# Side-chain swaps in a minibinder against YqjI

The binder covers a largely hydrophobic surface of the transcriptional regulator YqjI from Bacillota, where isoleucine-rich helices meet loops bearing lysines and aromatic residues.

Target sequence: MAKKSFYKIEMLFLKILEKEDCYGYQLTQSIQDITNGQIKIAEGTMYPILYKLQDQGYISDRQVKVGKRQTRVYYHLEPAGKEYLSQLTHDYYQMVNYPSHAVQ

Starting binder, 71 residues: RSFVMQVLKRLAEIAEKENSFQLDALLIYMHIMFLAKSMSEKELRKAIVEILEEYKDEYPAVEKVIEFVKQ

Backbone model:
């Protein structure tokens, strides 16, 4: 992951949630919008990443009823997740500013 | 521009057929768009090939995209 790309997938999800709490469909739509509609991420592909972030305490969820038999799960960026996002952002800019350093 | 978008469209087509490639395609997309801001087309083509070569063993369909980029 880190060796193949400057951009980490967790950074993307955390940046979206920094702006507002989102449920799964909103996250997939935000990613699709970022790629100008080119890339759609299935919810099943996304959830393992969200579970890892949640398990680490970086995000939390809350359930909201949408009708009598359906709920939505909204995700929220926690303070520890904000710190992690700051670290990811710093590491990204280090990689961008010193590409020859990554080779050494 | 048109070249980069053709590459990205081909990657998206693979991701539609192979769910496990969806995250990789997204990362490749972001990487290419970042490089396109500062590279000539000749430099960008070389960089795209190098990026895609890392994926072709897991996703053989990527080889056809590499062939397209080398044209």
């Amino acid at each position: 992951m880190a060796k193949k790309s400057f951009y980490k997938i967790e950074m993307l999800f955390l940046k979206i949630l920094e702006k507002e709490d989102c449920y799964g469909y909103q996250l997939t739509q935000s990613i699709q919008d970022i790629t100008n509609g080119q890339i759609k991420i299935a919810e099943g592909t996304m959830y393992p990443i969200l579970y890892k972030l949640q398990d680490q305490g970086y995000i939390s969820d809350r359930q909201v009823k949408v009708g009598k038999r359906q709920t939505r799960v909204y995700y929220h960026l926690e303070p520890a997740g904000k710190e992690y996002l700051s670290q990811l952002t710093h590491d990204y800019y280090q990689m961008v500013n010193y590409p020859s350093h990554a080779v050494q | 521009r048109s070249f980069v978008m053709q590459v990205l469209k081909r990657l998206a087509e693979i991701a539609e057929k192979e769910n496990s490639f969806q995250l990789d395609a997204l990362l490749i997309y972001m990487h290419i768009m970042f490089l396109a801001k500062s590279m000539s087309e000749k430099e960008l083509r070389k960089a795209i090939v190098e990026i895609l070569e890392e994926y072709k063993d897991e996703y053989p369909a990527v080889e056809k995209v590499i062939e397209f980029v080398k044209q």

All structures and binding outcomes here are computed, and none is measured.

The starting design is the first reference. Each step modifies the reference and replaces it only if predicted binding improves. Initially, binder helix 2 makes most of the contacts, with its Leu26 among target Ile9, Leu12, Ile31 and Ile41, while binder helix 3 rests against target Lys4.

Step 1. Alanine 25 to phenylalanine, tyrosine 29 to asparagine and glutamate 54 to glutamine: predicted binding deteriorates versus the reference. In the reference, binder Tyr29 hydrogen-bonds to the backbone of target Thr35, and binder Ala25 grazes target Ile39. A ring at 25 may crowd that loop, but the variant cannot be placed reliably, so its contacts are unknown.

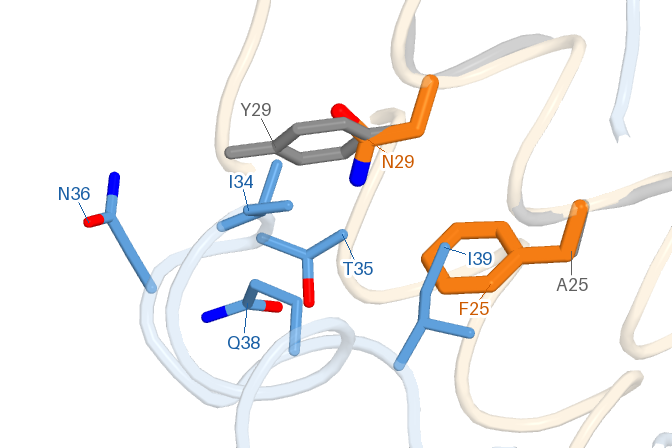
Tyrosine 29 to asparagine and alanine 25 to phenylalanine, overlaid on the reference pose near target Thr35 and Ile39, with old side chains gray, new ones orange and target residues blue. In every panel, a dashed line is a polar contact in that particular model; a bond that most other predictions lack is treated as absent in the text.

Step 2. Swapping leucine 8 to proline, leucine 26 to phenylalanine, phenylalanine 34 to tyrosine and tyrosine 55 to phenylalanine probably impairs binding, as modelled. No dependable pose emerges. Proline could disrupt binder helix 1, and phenylalanine could overfill the aliphatic pocket around binder Leu26.

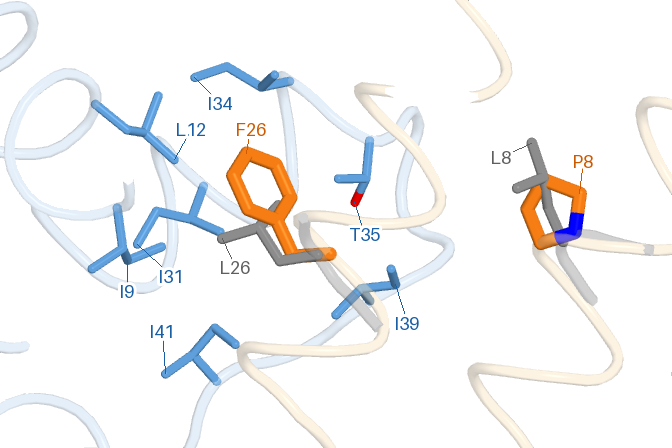
Leucine 26 to phenylalanine and leucine 8 to proline, overlaid on the reference pose with target Ile9, Leu12 and Ile31.

Step 3. Due to the swaps of glutamine 22 to isoleucine, alanine 25 to tryptophan and histidine 31 to threonine, the predicted interaction is undermined. Binder Gln22 hydrogen-bonds to target Thr45 and the backbone of target Ala42, which an isoleucine side chain cannot do. With the new pose uncertain, that is only one possible cause.

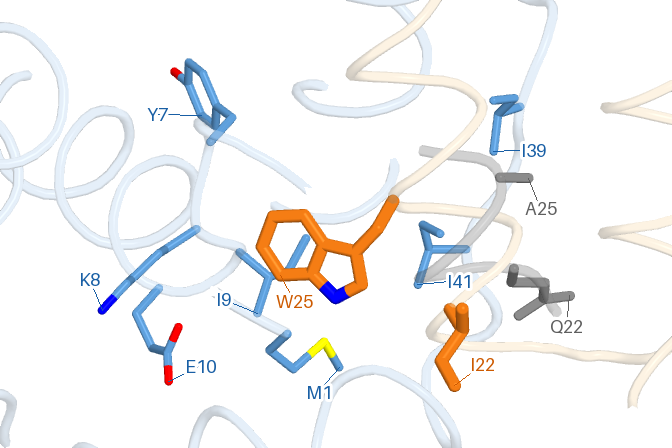
Alanine 25 to tryptophan and glutamine 22 to isoleucine, overlaid on the reference pose with target Ile9, Ile39 and Ile41.

Step 4. Changing methionine 5 to lysine, tyrosine 29 to leucine and phenylalanine 34 to leucine leaves the binder's modelled hold looser than the reference's. Helix 2 gives up two rings, one against target Thr35 and Ile39, the other against target Phe6 and Val96. Where the leucines settle is unresolved.

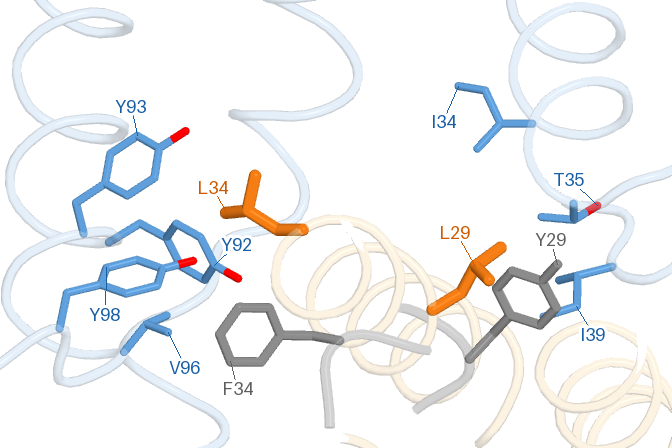
Tyrosine 29 to leucine and phenylalanine 34 to leucine, with target Thr35, Ile39, Tyr92 and Val96.

Step 5. Judged against the reference, the variant with asparagine 19 to glutamate, leucine 23 to serine and methionine 30 to tryptophan has about the same predicted hold. Binder Ser23 only brushes target Ile9, Thr45 and Ile49, where leucine packs closely. Binder Trp30 trades target Tyr7 and Ile34 for Met11, Leu12 and Lys15, and binder Glu19 meets target Ala42. Gains may offset losses, and the swaps are not kept.

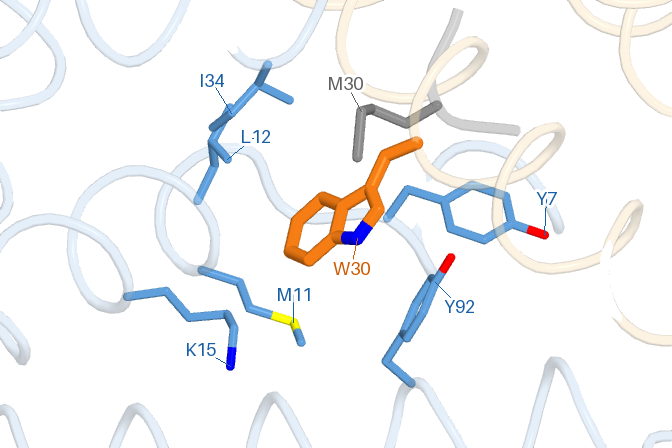
Methionine 30 to tryptophan, with target Tyr7, Met11, Leu12 and Lys15.

Step 6. Applied together, alanine 12 to arginine, asparagine 19 to arginine, glutamine 22 to phenylalanine and tyrosine 29 to serine are predicted to be detrimental to binding. The variant has no trustworthy placement. Losing the hydrogen bonds of binder Gln22 may contribute, as may adding positive charge near a lysine-bearing surface.

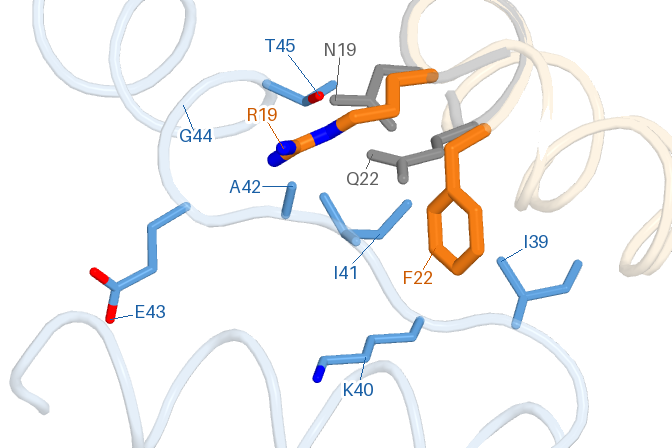
Glutamine 22 to phenylalanine and asparagine 19 to arginine, overlaid on the reference pose near target Ile41, Ala42 and Thr45.

Step 7. Swapping lysine 9 to methionine, leucine 26 to tyrosine and tyrosine 55 to phenylalanine is expected to impair binding. Tyrosine would bring bulk and a hydroxyl into the target's isoleucine cluster. This mismatch is an inference, since the new contacts are undetermined.

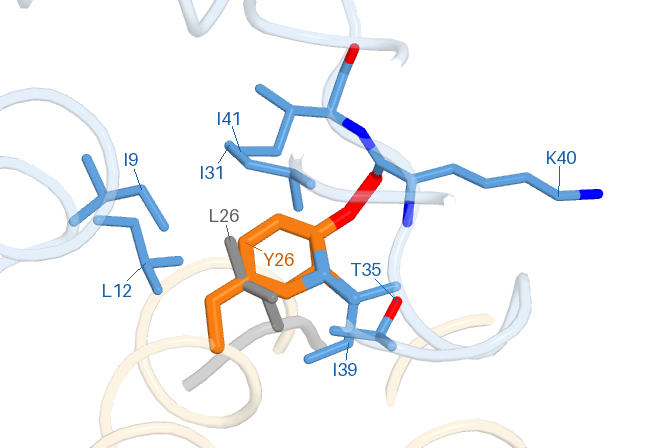
Leucine 26 to tyrosine, with target Ile9, Leu12, Ile31 and Ile41.

Step 8. With lysine 9 to asparagine, glutamine 22 to valine, leucine 26 to threonine and phenylalanine 34 to glutamate, the computed interaction is undermined. Two hydrophobic binder contacts turn polar and the amide at 22 disappears. Any of these could explain why no clear pose forms.

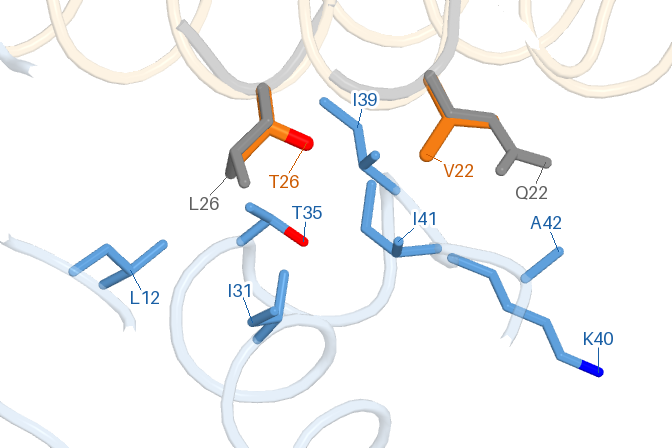
Leucine 26 to threonine and glutamine 22 to valine, overlaid on the reference pose near target Ile31, Ile41 and Ala42.

Step 9. Changing glutamine 22 to alanine, leucine 23 to phenylalanine, alanine 25 to threonine and phenylalanine 34 to leucine leaves the predicted hold looser. Alanine cannot replace the glutamine's hydrogen bonds, and a ring at 23 may fit poorly against target Ile9, Thr45 and Ile49. The pose is too doubtful to confirm either idea.

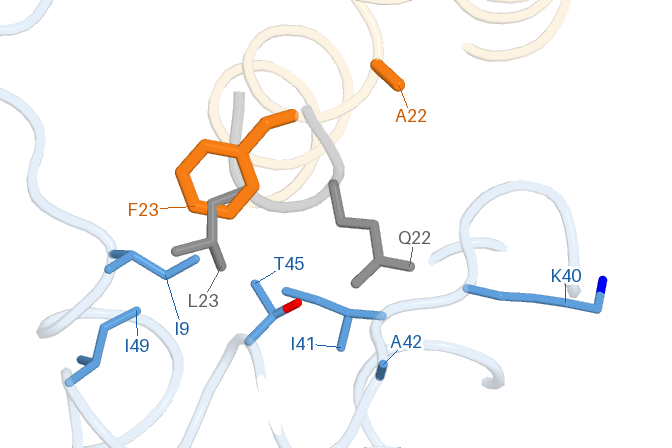
Leucine 23 to phenylalanine and glutamine 22 to alanine, with target Ile9, Ala42, Thr45 and Ile49.

Step 10. Judged against the reference, the variant with alanine 12 to threonine, alanine 25 to arginine, histidine 31 to tyrosine and glutamate 58 to aspartate has a looser modelled hold. The original residues touch the target lightly at most, and the variant's placement is unsure, so contacts do not explain the loss.

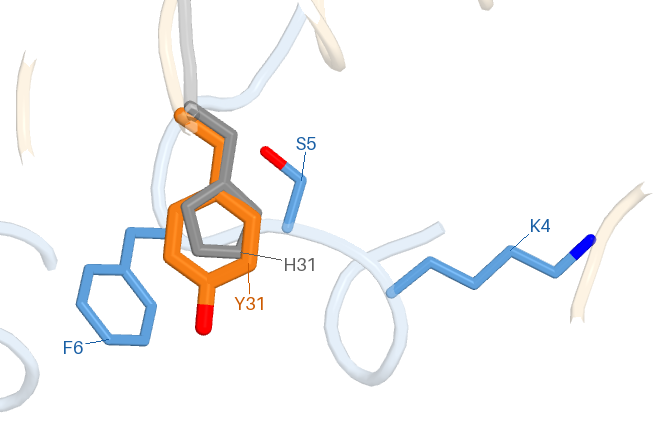
Histidine 31 to tyrosine, overlaid on the reference pose near target Lys4, Ser5 and Phe6.

Step 11. Applied alone, leucine 27 to valine is predicted to be greatly beneficial for binding. Both side chains lie against target Tyr7 and Ile9, so the differences appear elsewhere. Binder His31 now packs against and hydrogen-bonds to target Tyr92, binder Leu26 gains target Ile39, and binder Leu23 loses target Ile9. The shorter side chain plausibly lets helix 2 seat better. This variant becomes the reference.

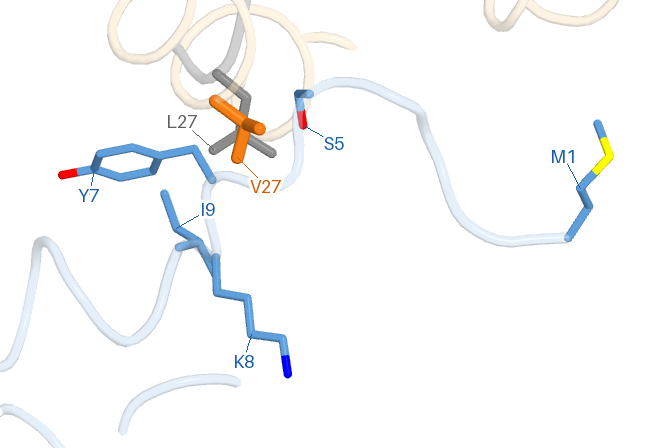
Leucine 27 to valine, with target Tyr7 and Ile9.

Step 12. Leucine 8 to phenylalanine, leucine 26 to methionine and tyrosine 29 to serine: predicted binding deteriorates sharply versus the new reference. There, binder Tyr29 hydrogen-bonds to target Asn36 and the Thr35 backbone. Serine may fall short of both, and flexible methionine may suit the isoleucine cluster less well, but no reliable pose shows which matters.

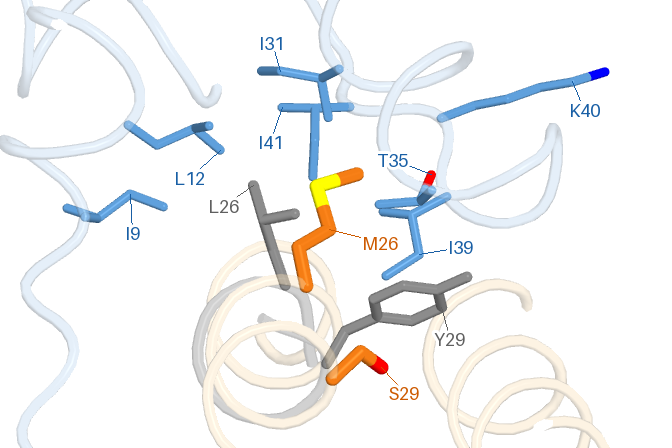
Leucine 26 to methionine and tyrosine 29 to serine, overlaid on the reference pose near target Ile31, Thr35 and Ile39.

Step 13. Swapping serine 20 to glutamate, leucine 23 to glutamate, tyrosine 29 to alanine and methionine 30 to isoleucine probably makes little difference to computed binding. Binder Ala29 loses the tyrosine's hydrogen bonds, while binder Ile30 adds target Leu12. Binder Glu23 lies against target Ile9 and Ile49, and position 20 still makes no lasting contact. The tyrosine seems dispensable in this combination. The reference stays.

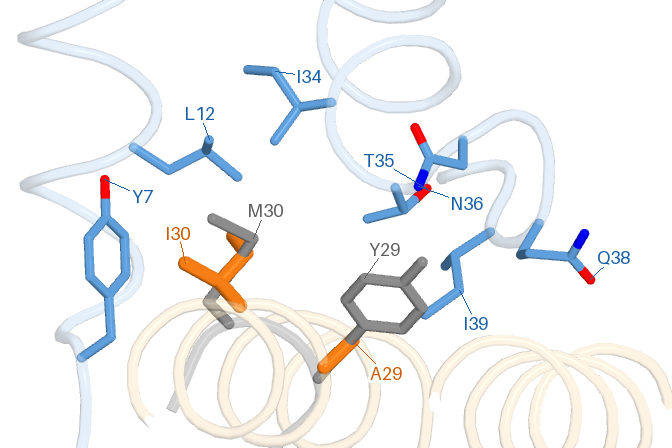
Methionine 30 to isoleucine and tyrosine 29 to alanine, with target Tyr7, Leu12, Ile34 and Thr35.

Step 14. Applied together, asparagine 19 to glutamate, leucine 26 to valine and phenylalanine 34 to histidine are predicted to benefit binding. Binder Glu19 gains target Ala42 and Thr45. Binder Val26 releases target Leu12 but keeps the surrounding isoleucines, and binder His34 keeps target Tyr92 and Val96 while losing Tyr93. The hydrogen bond from binder Gln22 moves from target Thr45 to the Ala42 backbone, suggesting a small shift of the helix. No swap can be credited alone, and all three are carried forward.

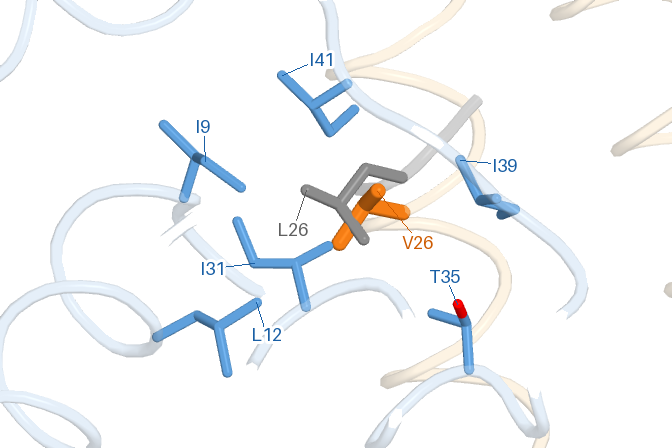
Leucine 26 to valine, with target Ile9, Ile31, Ile39 and Ile41.

Step 15. Due to the swaps of arginine 1 to methionine, alanine 12 to glycine, aspartate 24 to asparagine and tyrosine 29 to alanine, the predicted interaction is reinforced. Binder Met1, Gly12 and Ala29 only skim the target, and binder Asn24 has no stable contact. Binder Ala25 now packs against target Ile39, while binder Glu19 loses target Ala42. Less bulk may let that target loop sit closer, though the contacts explain little. This variant becomes the reference.

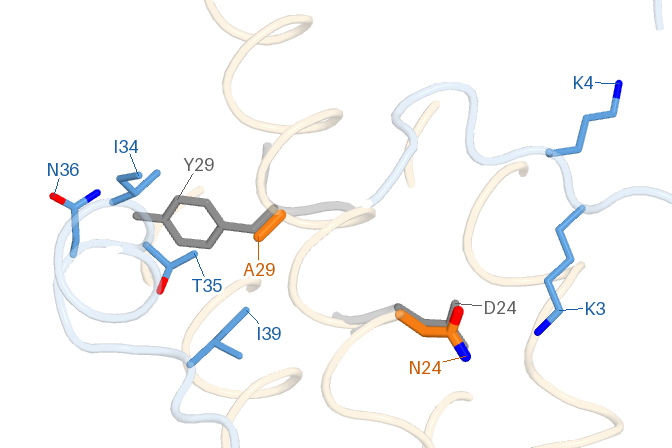
Tyrosine 29 to alanine and aspartate 24 to asparagine, with target Lys4, Thr35 and Ile39.

Step 16. Changing lysine 9 to leucine, glutamine 22 to phenylalanine, leucine 23 to phenylalanine and leucine 35 to phenylalanine leaves the modelled hold far looser. No convincing pose remains. Adjacent rings may crowd target Ile41 and Thr45, and neither can hydrogen-bond to the backbone of target Ala42.

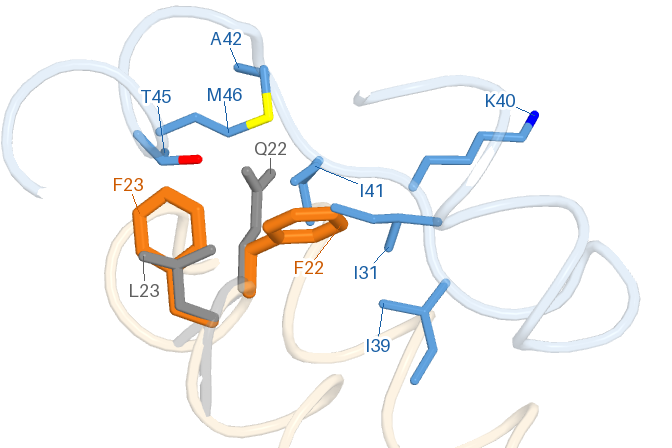
Leucine 23 to phenylalanine and glutamine 22 to phenylalanine, overlaid on the reference pose near target Ile41, Ala42 and Thr45.

Step 17. Judged against the reference, the glutamine 22 to phenylalanine variant's predicted hold is far looser. This swap alone is enough to lose a well-defined pose. Binder Gln22 rests on target Ile41 and bonds to the Ala42 backbone. Variants with smaller nonpolar residues here also lose, albeit alongside other swaps, so the missing amide probably matters as well as size.

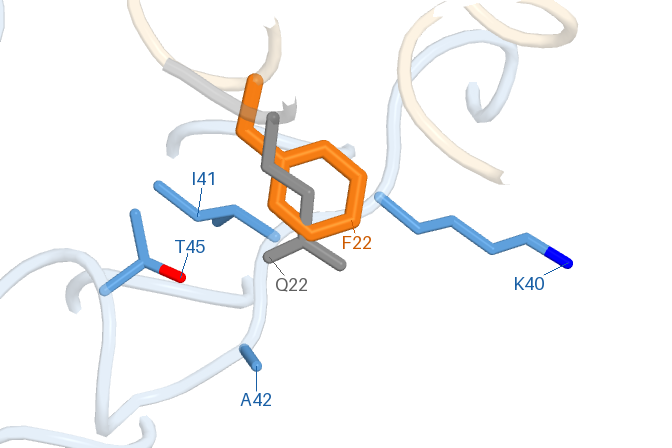
Glutamine 22 to phenylalanine, with target Lys40, Ile41, Ala42 and Thr45.

The best design overall comes from step 15. It combines the swaps of steps 11, 14 and 15, and its predicted binding is far better than the start's, with a confidently modelled interface.

Final binder: MSFVMQVLKRLGEIAEKEESFQLNAVVIAMHIMHLAKSMSEKELRKAIVEILEEYKDEYPAVEKVIEFVKQ

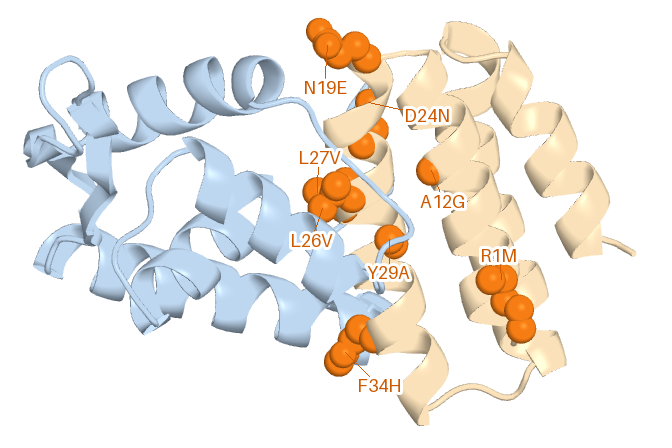
The final complex, with the target pale blue, the binder pale orange and side chains that differ from the start as orange spheres.

The predictions favor a binder whose helix 2 presents compact hydrophobic side chains to this target. Valine at binder position 27, against target Tyr7 and Ile9, is the only gain traced to a single swap. Position 26 suits valine or leucine among target Ile9, Ile31 and Ile39, and position 25 suits alanine beside target Ile39. Binder Leu23 covers target Ile9 and Thr45, and binder Met30 covers target Tyr7, Leu12 and Ile34, although both positions tolerate some variety.

Polar binder residues flank this core. Gln22 has the clearest support, bonding to the backbone of target Ala42, with binder Glu19 nearby on target Thr45. At the other end, binder His31 bonds to target Tyr92, and binder His34 lies on target Tyr92, Tyr93 and Val96. Alanine suffices at binder position 29.

Above all, the predictions disfavor replacing binder Gln22 with phenylalanine, and probably with any nonpolar residue. On weaker evidence from combined swaps, they also disfavor larger residues at 25, phenylalanine at 23, and aromatic residues, methionine or threonine at 26.